Scientist: Our site on UPF0235 protein GSUB_11735 mixes hydrophobic strand residues with charged side chains and exposed loop backbone. How can an antibody Fv cover the greasy parts while satisfying the polar ones?

Target: MNSALTETQEGVIVAVYVQPRASRDEVVGMHGDALRVRLTAPPVEGAANRRCREFLAKLFGVPKSDVALVSGDKSRHKRLLIRGVDAAAAFERLK

Starting Fv: VH: EVTLKESGPALVKPTQTLTLTCTFSGFSLSTIAVGVGWIRQPPGKALEWLANIFHDDEKDYNPSLKNRLTISKDTSKNQVVLTMTNMDPVDTATYYCARLVLVNFDVWGQGTMVTVSS VL: DIQMTQSPSSLSASVGDRVTITCLASEDIDKQLAWYQQKPGKAPKLLIYAASTLQSGVPSRFSGSGSGTDYTLTISSLQPEDFATYYCQQTYTLKRTFGGGTKVEIK

Predicted complex (target, then binder):
Amino acid sequence: MNSALTETQEGVIVAVYVQPRASRDEVVGMHGDALRVRLTAPPVEGAANRRCREFLAKLFGVPKSDVALVSGDKSRHKRLLIRGVDAAAAFERLK
Amino acid sequence: EVTLKESGPALVKPTQTLTLTCTFSGFSLSTIAVGVGWIRQPPGKALEWLANIFHDDEKDYNPSLKNRLTISKDTSKNQVVLTMTNMDPVDTATYYCARLVLVNFDVWGQGTMVTVSS
Amino acid sequence: DIQMTQSPSSLSASVGDRVTITCLASEDIDKQLAWYQQKPGKAPKLLIYAASTLQSGVPSRFSGSGSGTDYTLTISSLQPEDFATYYCQQTYTLKRTFGGGTKVEIK
């Protein structure tokens, strides 16, 4: 089980560590217990968070509206809820 | 049964620091994605979010008030403490604490009225 | 900051009426919206989250809908216990902002 994924009643919380100003959006491994994620957006609250939602929605195969920011609005360390998936399904998407 | 109760002074003078304690039961702040938040409501006015703290000590503050707010927890005592500096009569409100589950405030305390006047 | 504008600010309705309350966000909040009910002298009660998901224990006459910037709370058949002030709250950003409230009164 990936340490970045936490099962909840509404879906899975994904812990991410965001690296902004990348050339493409991608998962590049782990940062501690979080997924290390590169994003093309600048590290500005609205832009980075919006891009993070878009990337994770695509990665986990859910609508953007099923991705909610739980914590880390201005931090590189963020937690997002992915609704409608369980931890096993989410883990398969990370392989 | 989940309950939360706010405690603190009913009257505070301008410039003083307000300290409020939320004591809760029926849940633990060691539970992943569970937190406690503070929301206030001036008499006859809308709700205003102040701050929240999660199980892992992650904190979020209302940016309009961030220089005045400090939130902390004592998980072993089932308590969350909010400190708000430099109180002013416009800060007169009912102050609520509420359980935060993921992104929503699902259970609220009864609230405590704090009046700021000389 | 995301501003939440509720309309109407108040309304009068009879028991059995269908009541609709509107919440407009200043930018797209992608269904990250909650509705709360508050009776005088009481704490708010969560009714709906994620725009349309009913909180456990909330009667099915309450429903939420909307997307983008426009959201609606509907009470399909108003009951005497539904006279209260209703607040929307966006959960898109961590600075949670509430609407100004809609007071529903019996007429």
């Amino acid at each position: 089980m990936n340490s970045a994924l936490t099962e909840t009643q509404e879906g899975v919380i994904v812990a991410v560590y965001v690296q902004p100003r990348a050339s493409r959006d991608e998962v590049v491994g782990m940062h501690g217990d979080a997924l290390r994620v590169r994003l093309t957006a600048p590290p500005v609250e609205g832009a980075a968070n919006r891009r993070c939602r878009e990337f994770l929605a695509k990665l986990f195969g859910v609508p953007k509206s099923d991705v909610a920011l739980v914590s880390g609005d201005k931090s590189r360390h963020k937690r997002l809820l992915i609704r409608g998936v369980d931890a096993a399904a989410a883990f398969e998407r990370l392989k | 049964e989940v309950t939360l109760k706010e405690s603190g002074p009913a009257l505070v003078k301008p410039t003083q620091t307000l300290t409020l304690t939320c004591t809760f039961s029926g849940f633990s702040l060691s539970t992943i994605a569970v937190g406690v938040g503070w929301i206030r409501q001036p008499p006859g006015k809308a709700l205003e979010w102040l701050a929240n703290i999660f199980h892992d000590d992650e904190k979020d503050y209302n940016p309009s008030l961030k220089n005045r707010l400090t939130i902390s927890k004592d998980t072993s005592k089932n308590q969350v403490v909010l400190t708000m500096t430099n109180m002013d009569p416009v800060d007169t409100a009912t102050y609520y604490c509420a359980r935060l589950v993921l992104v929503n405030f699902d259970v609220w305390g009864q609230g405590t009225m704090v009046t700021v006047s000389s | 900051d995301i501003q939440m504008t509720q309309s109407p600010s108040s309304l009068s309705a009879s028991v059995g009426d269908r009541v609709t309350i509107t919440c407009l966000a200043s930018e797209d909040i992608d269904k990250q919206l909650a509705w709360y009910q508050q009776k005088p002298g009481k704490a708010p009660k969560l009714l709906i989250y994620a725009a349309s998901t009913l909180q456990s224990g909330v009667p099915s006459r309450f429903s939420g809908s909307g997307s983008g910037t426009d959201y609606t709370l509907t009470i399909s058949s108003l009951q005497p216990e539904d006279f209260a002030t209703y607040y929307c709250q966006q959960t898109y950003t961590l600075k949670r902002t509430f609407g100004g409230g809609t007071k529903v009164e019996i007429k």

Colleague: The structures and outcomes here are computed, so real binding may differ. H: and L: mark the binder's heavy and light chains, target residues have no prefix, and numbering is sequential along each chain.

Scientist: L:L94 rests against L69, S71, G72 and D73, while L:K95 has no steady partner. Is L:L94W+L:K95Y bad news for predicted binding?

Colleague: Yes, so the starting design stays. Tryptophan touches only D73 and K74, tyrosine finds no partner, and H:F54 loses V70. The added bulk may fit this loop poorly.

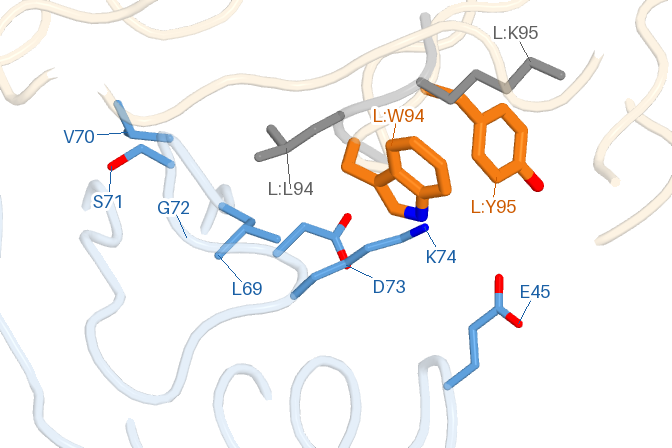
L:L94W+L:K95Y near L69 through K74, with old side chains gray, new ones orange and target residues blue. Throughout, dashed lines are the polar contacts of just the one model drawn; a bond that most other predictions lack is treated as absent in the text.

Scientist: H:V103 touches V70, and L:D30 meets K64 and hydrogen-bonds to the S65 backbone. Is H:V103S+L:D30E a help, a hindrance or neither?

Colleague: A large predicted hindrance. No reliable binding arrangement emerges, so lost hydrophobic cover over V70 is only a guess.

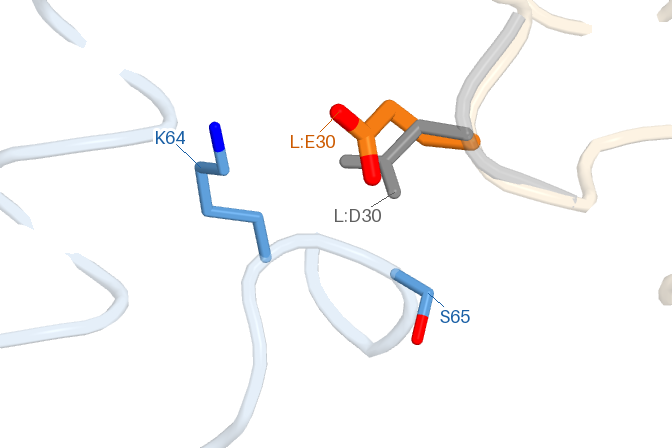
L:D30E with K64 and S65.

Scientist: Framework residue L:Y49 touches E10, and L:L94 lies along the G72 loop. Does L:Y49M+L:L94Q improve recognition?

Colleague: Yes, predicted recognition improves, making this the current lead. Methionine only grazes E10, but glutamine hydrogen-bonds to the G72 and D73 backbone, and H:E58 gains bonds to S71 and G72. Satisfying that polar loop plausibly helps, though neither mutation is isolated.

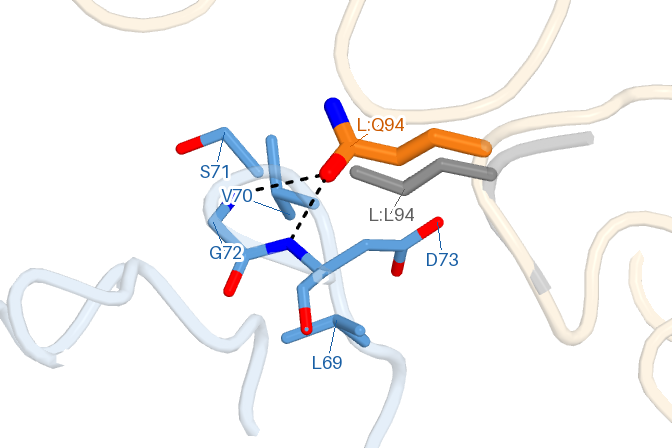
L:L94Q beside L69 through D73.

Scientist: H:H55 brushes R79, and L:K31 touches S65. Which binds more tightly, H:H55W+L:K31Y or the current lead?

Colleague: The current lead, by a wide predicted margin. The variant cannot be placed confidently, leaving no contacts to explain why.

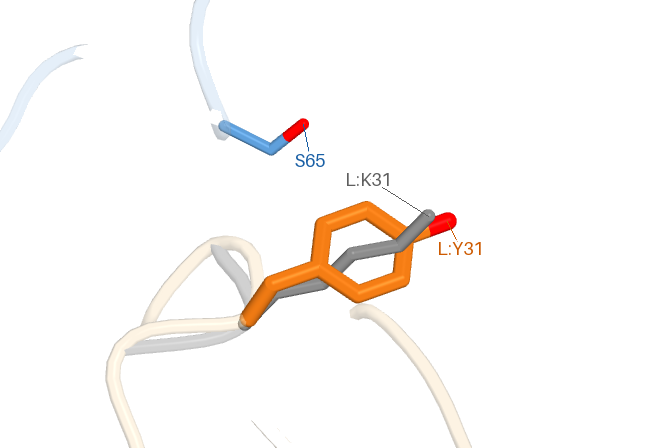
L:K31Y with S65.

Scientist: H:E58 bonds to S71 and G72, while H:L102 in CDR-H3 covers E10, I13 and L81. Does H:E58R+H:L102I bind more or less avidly?

Colleague: Far less avidly, the prediction says, with no dependable pose. Charge reversal could disrupt the loop bonds, or isoleucine's branching could spoil the packing.

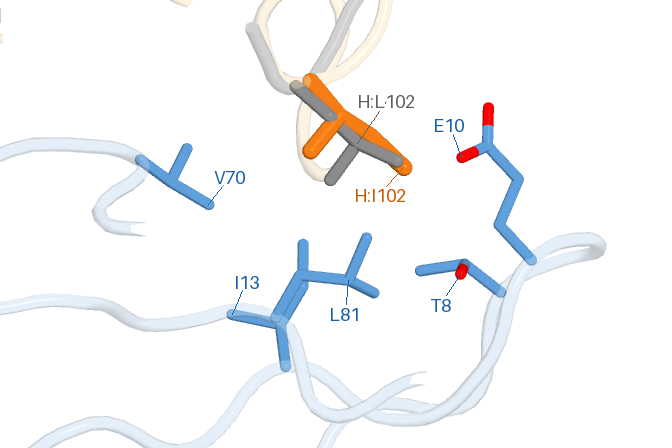
H:L102I with E10, I13 and L81.

Scientist: H:A33 grazes I13 and V70, and L:D30 now forms salt bridges with R53 and K64. Is H:A33F+L:D30Y a gain, a loss or neutral?

Colleague: A large predicted loss. Phenylalanine reaches I13, V70 and R79, but tyrosine forfeits both bridges, and H:E58 loses its loop bonds. The larger rings may displace neighboring contacts.

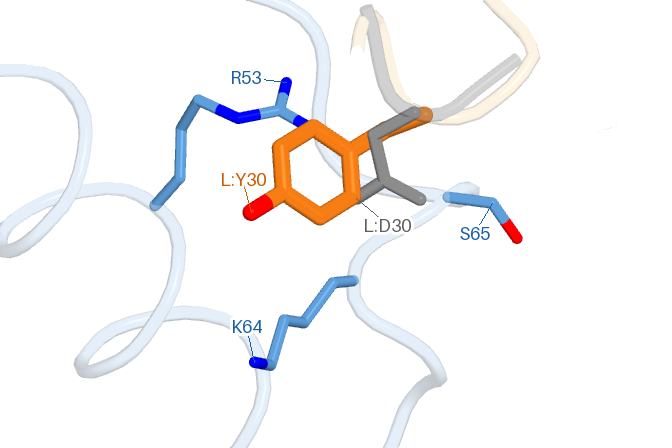
L:D30Y with R53, K64 and S65.

Scientist: With L:D30 holding those bridges and L:Q94 bonding to the loop backbone, is L:D30S+L:Q94T bad news?

Colleague: Neither good nor bad in the prediction, so the current lead stays. Those bridges and bonds go, but threonine contacts L69, S71 and D73. New hydrogen bonds from L:Q32 to R83 and L:Y92 to R53 may compensate.

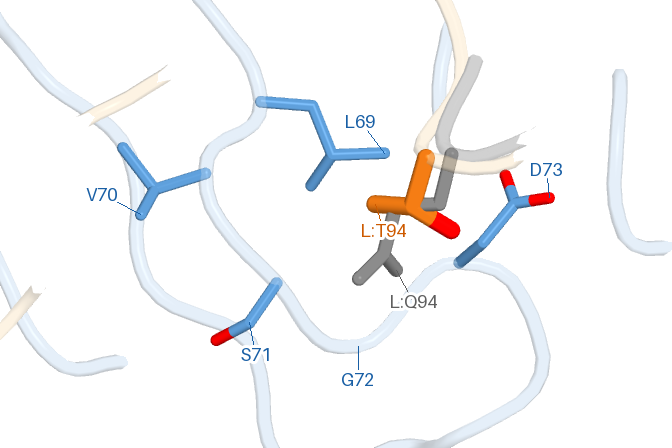
L:Q94T beside L69 through D73.

Scientist: H:F54 in CDR-H2 leans on V70 and S71, and L:D30 pairs with R53 and K64. Your verdict on H:F54W+L:D30S?

Colleague: A predicted hindrance. Tryptophan keeps only V70, serine drops the bridges, and H:E58 leaves the loop for R79. Since the previous round tolerates serine, I suspect the bigger ring.

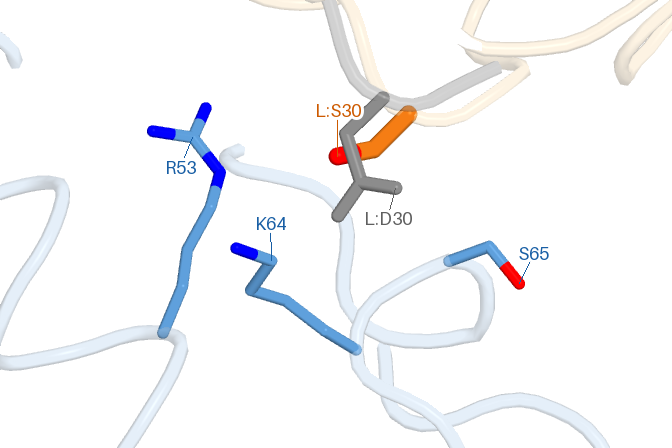
L:D30S with R53, K64 and S65.

Scientist: L:K31 touches S65, and L:K95 hardly reaches D73. Does L:K31L+L:K95V improve recognition?

Colleague: No, predicted recognition worsens. Both positions keep similar contacts, but H:E58 and L:Q94 lose S71, suggesting an indirect cost.

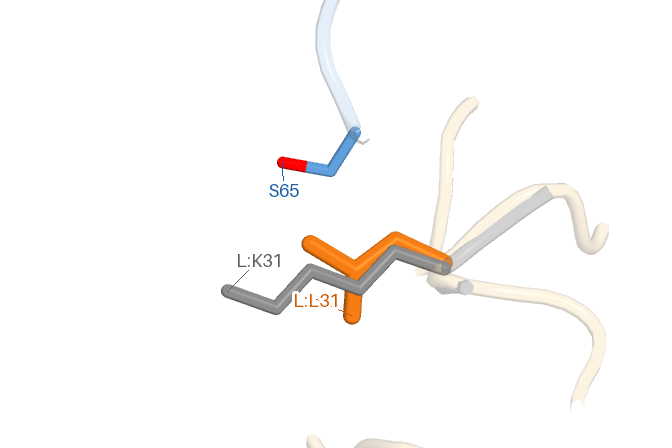
L:K31L with S65.

Scientist: H:I32 in CDR-H1 meets T6, and L:Y92 in CDR-L3 lies against R53. Which binds more tightly, H:I32V+L:Y92N or the current lead?

Colleague: The current lead is predicted to, by far. Valine loses T6, asparagine scarcely reaches R53, and L:D30 loses its K64 bridge. The smaller side chains probably give up useful packing.

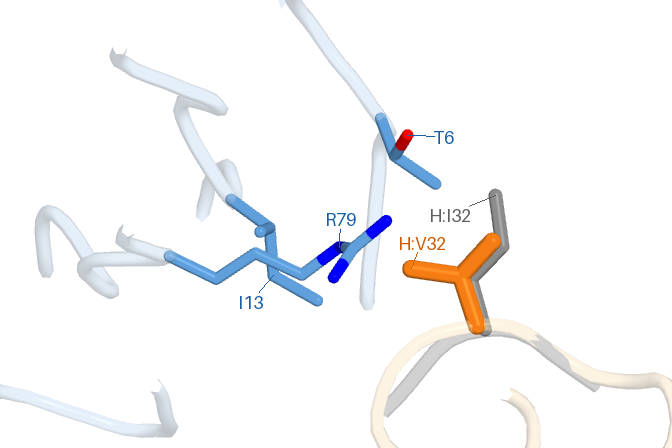
H:I32V with T6, I13 and R79.

Scientist: H:H55 only skims R79, as L:K95 does D73. Does H:H55D+L:K95R bind more or less avidly?

Colleague: More avidly in the prediction, and it becomes the current lead. Aspartate forms a salt bridge with R79, while arginine has no steady partner. The charge pairing is a plausible reason, though the mutations are not separated.

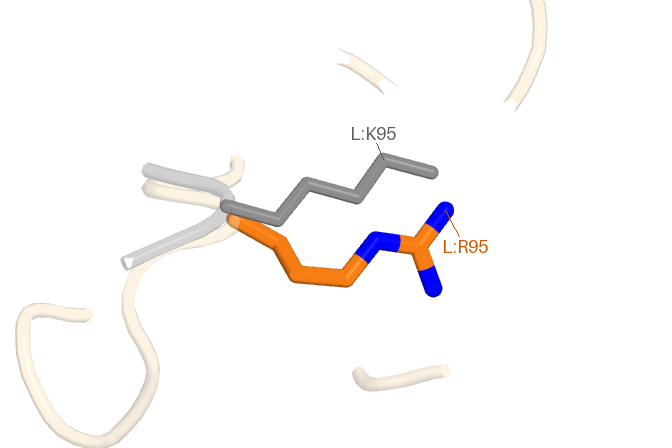
L:K95R, with no target residue close enough to draw.

Scientist: H:D56 also bridges to R79, while L:Q94 now touches D73 and bonds to the V70 backbone. Is H:D56N+L:Q94R a gain, a loss or neutral?

Colleague: A large computed loss. Asparagine gives up the bridge, and arginine keeps the backbone bond while settling against V70, which H:F54 loses. The long cationic side chain may disturb the fit there.

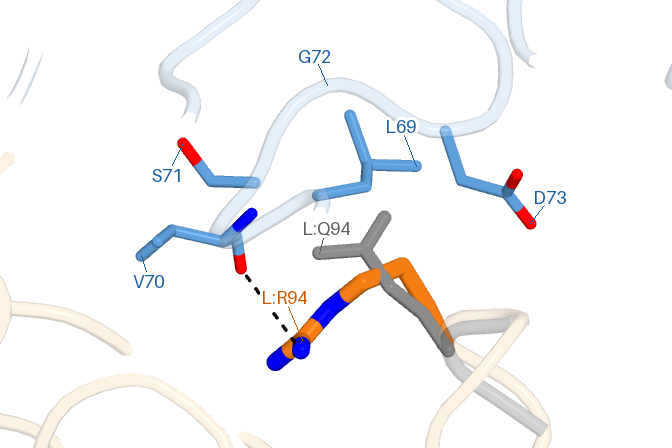
L:Q94R beside L69 through D73.

Scientist: H:F54 contacts V70 and S71, and H:D56 pairs with R79. Is H:F54L+H:D56N bad news?

Colleague: No, it is good news for predicted binding, and both join the current lead. Each new side chain makes only glancing contact, while L:Q32 gains a bond to R83. That hardly explains the gain, but it suggests the H:D56 bridge is dispensable and casts suspicion on L:Q94R in the previous round.

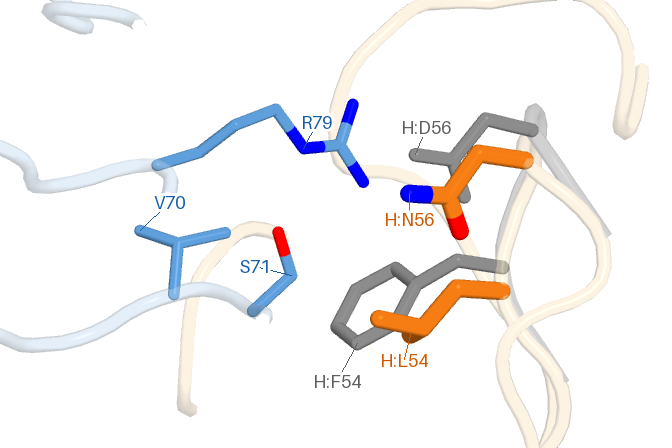
H:F54L+H:D56N with V70, S71 and R79.

Scientist: L:M49 now rests on E10, and L:R96 brushes V70. Does L:M49Y+L:R96K help or hinder?

Colleague: Neither, by the prediction, so the current lead stays. Tyrosine keeps E10, lysine has no steady contact, and L:Q94 shifts its bonds to the L69 and V70 backbone, perhaps an even trade.

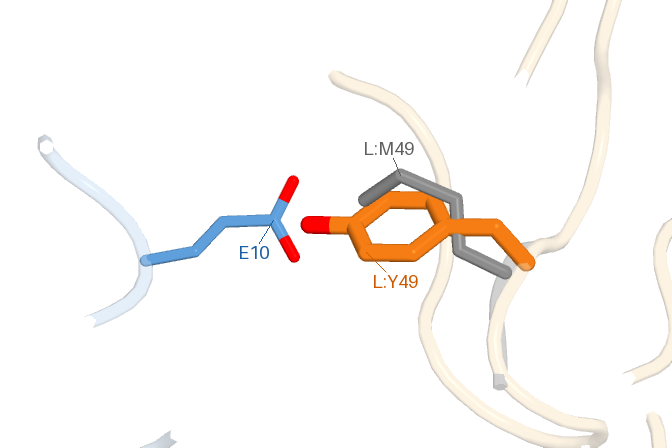
L:M49Y with E10.

Scientist: H:L102 covers E10, I13 and L81, and L:D30 bridges to R53 and K64. Does H:L102E+L:D30K improve recognition?

Colleague: No, modelled recognition worsens. Glutamate bonds to T8 but loses I13 and sits near acidic E10, while lysine loses both bridges. Mismatched charge could hurt at either position.

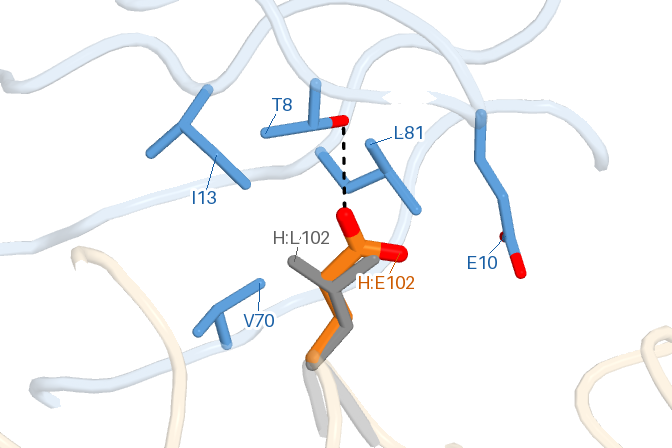
H:L102E with T8, E10, I13 and L81.

Scientist: H:E58 touches S71 and bonds to the G72 backbone, whereas L:D28 has no steady partner. Which binds more tightly, H:E58R+L:D28N or the current lead?

Colleague: The current lead, by a large predicted margin. Neither variant carrying H:E58R has a reliable pose, which implicates that charge reversal without isolating it.

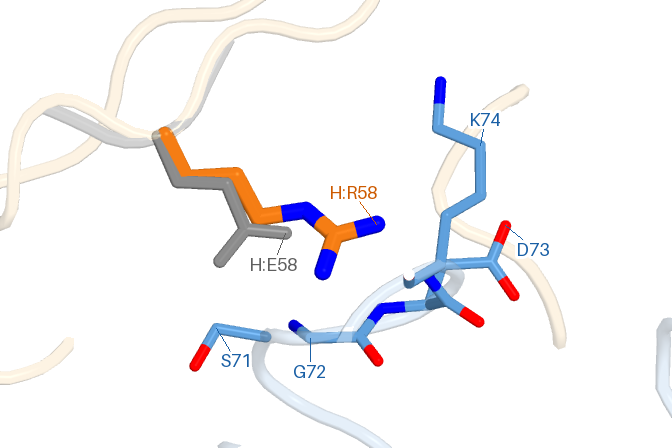
H:E58R laid onto the earlier design's pose, with S71 through K74.

Scientist: Which design comes out best overall?

Colleague: The one carrying H:F54L+H:H55D+H:D56N+L:Y49M+L:L94Q+L:K95R. It is predicted to bind far better than the start, with a confidently modelled interface.

Final Fv: VH: EVTLKESGPALVKPTQTLTLTCTFSGFSLSTIAVGVGWIRQPPGKALEWLANILDNDEKDYNPSLKNRLTISKDTSKNQVVLTMTNMDPVDTATYYCARLVLVNFDVWGQGTMVTVSS VL: DIQMTQSPSSLSASVGDRVTITCLASEDIDKQLAWYQQKPGKAPKLLIMAASTLQSGVPSRFSGSGSGTDYTLTISSLQPEDFATYYCQQTYTQRRTFGGGTKVEIK

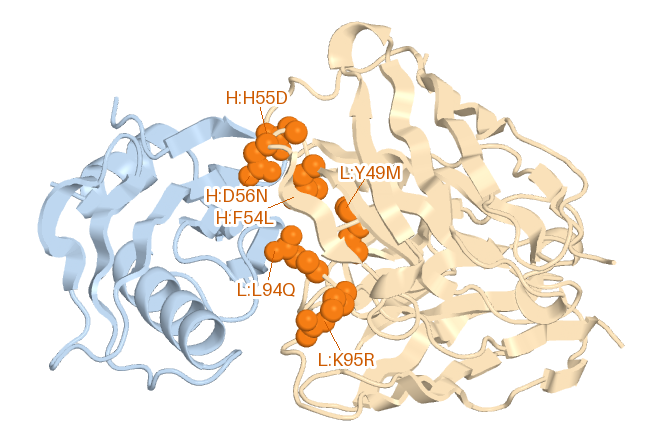
The final complex, with target pale blue, binder pale orange and side chains that differ from the start as orange spheres.

Scientist: So what does this target want from a binder?

Colleague: The predictions favor aliphatic side chains over the strands: H:I32 on T6, H:L102 on I13 and L81, and H:V103 on V70. Around them, they favor aromatic L:Y92 against R53, acidic H:D55 beside R79, and hydrogen bonds from L:Q32 to S65 and R83. The G72 loop suits polar partners, H:E58 and L:Q94. Acidic L:D30 complements R53 and K64, though serine there is tolerated alongside L:T94.

They disfavor variants with arginine at H:58, bulky tryptophan or arginine at L:94, larger rings at H:33, H:54 or H:55, or like charges facing E10 and K64. Every mutation comes paired with another, so these preferences remain inferences.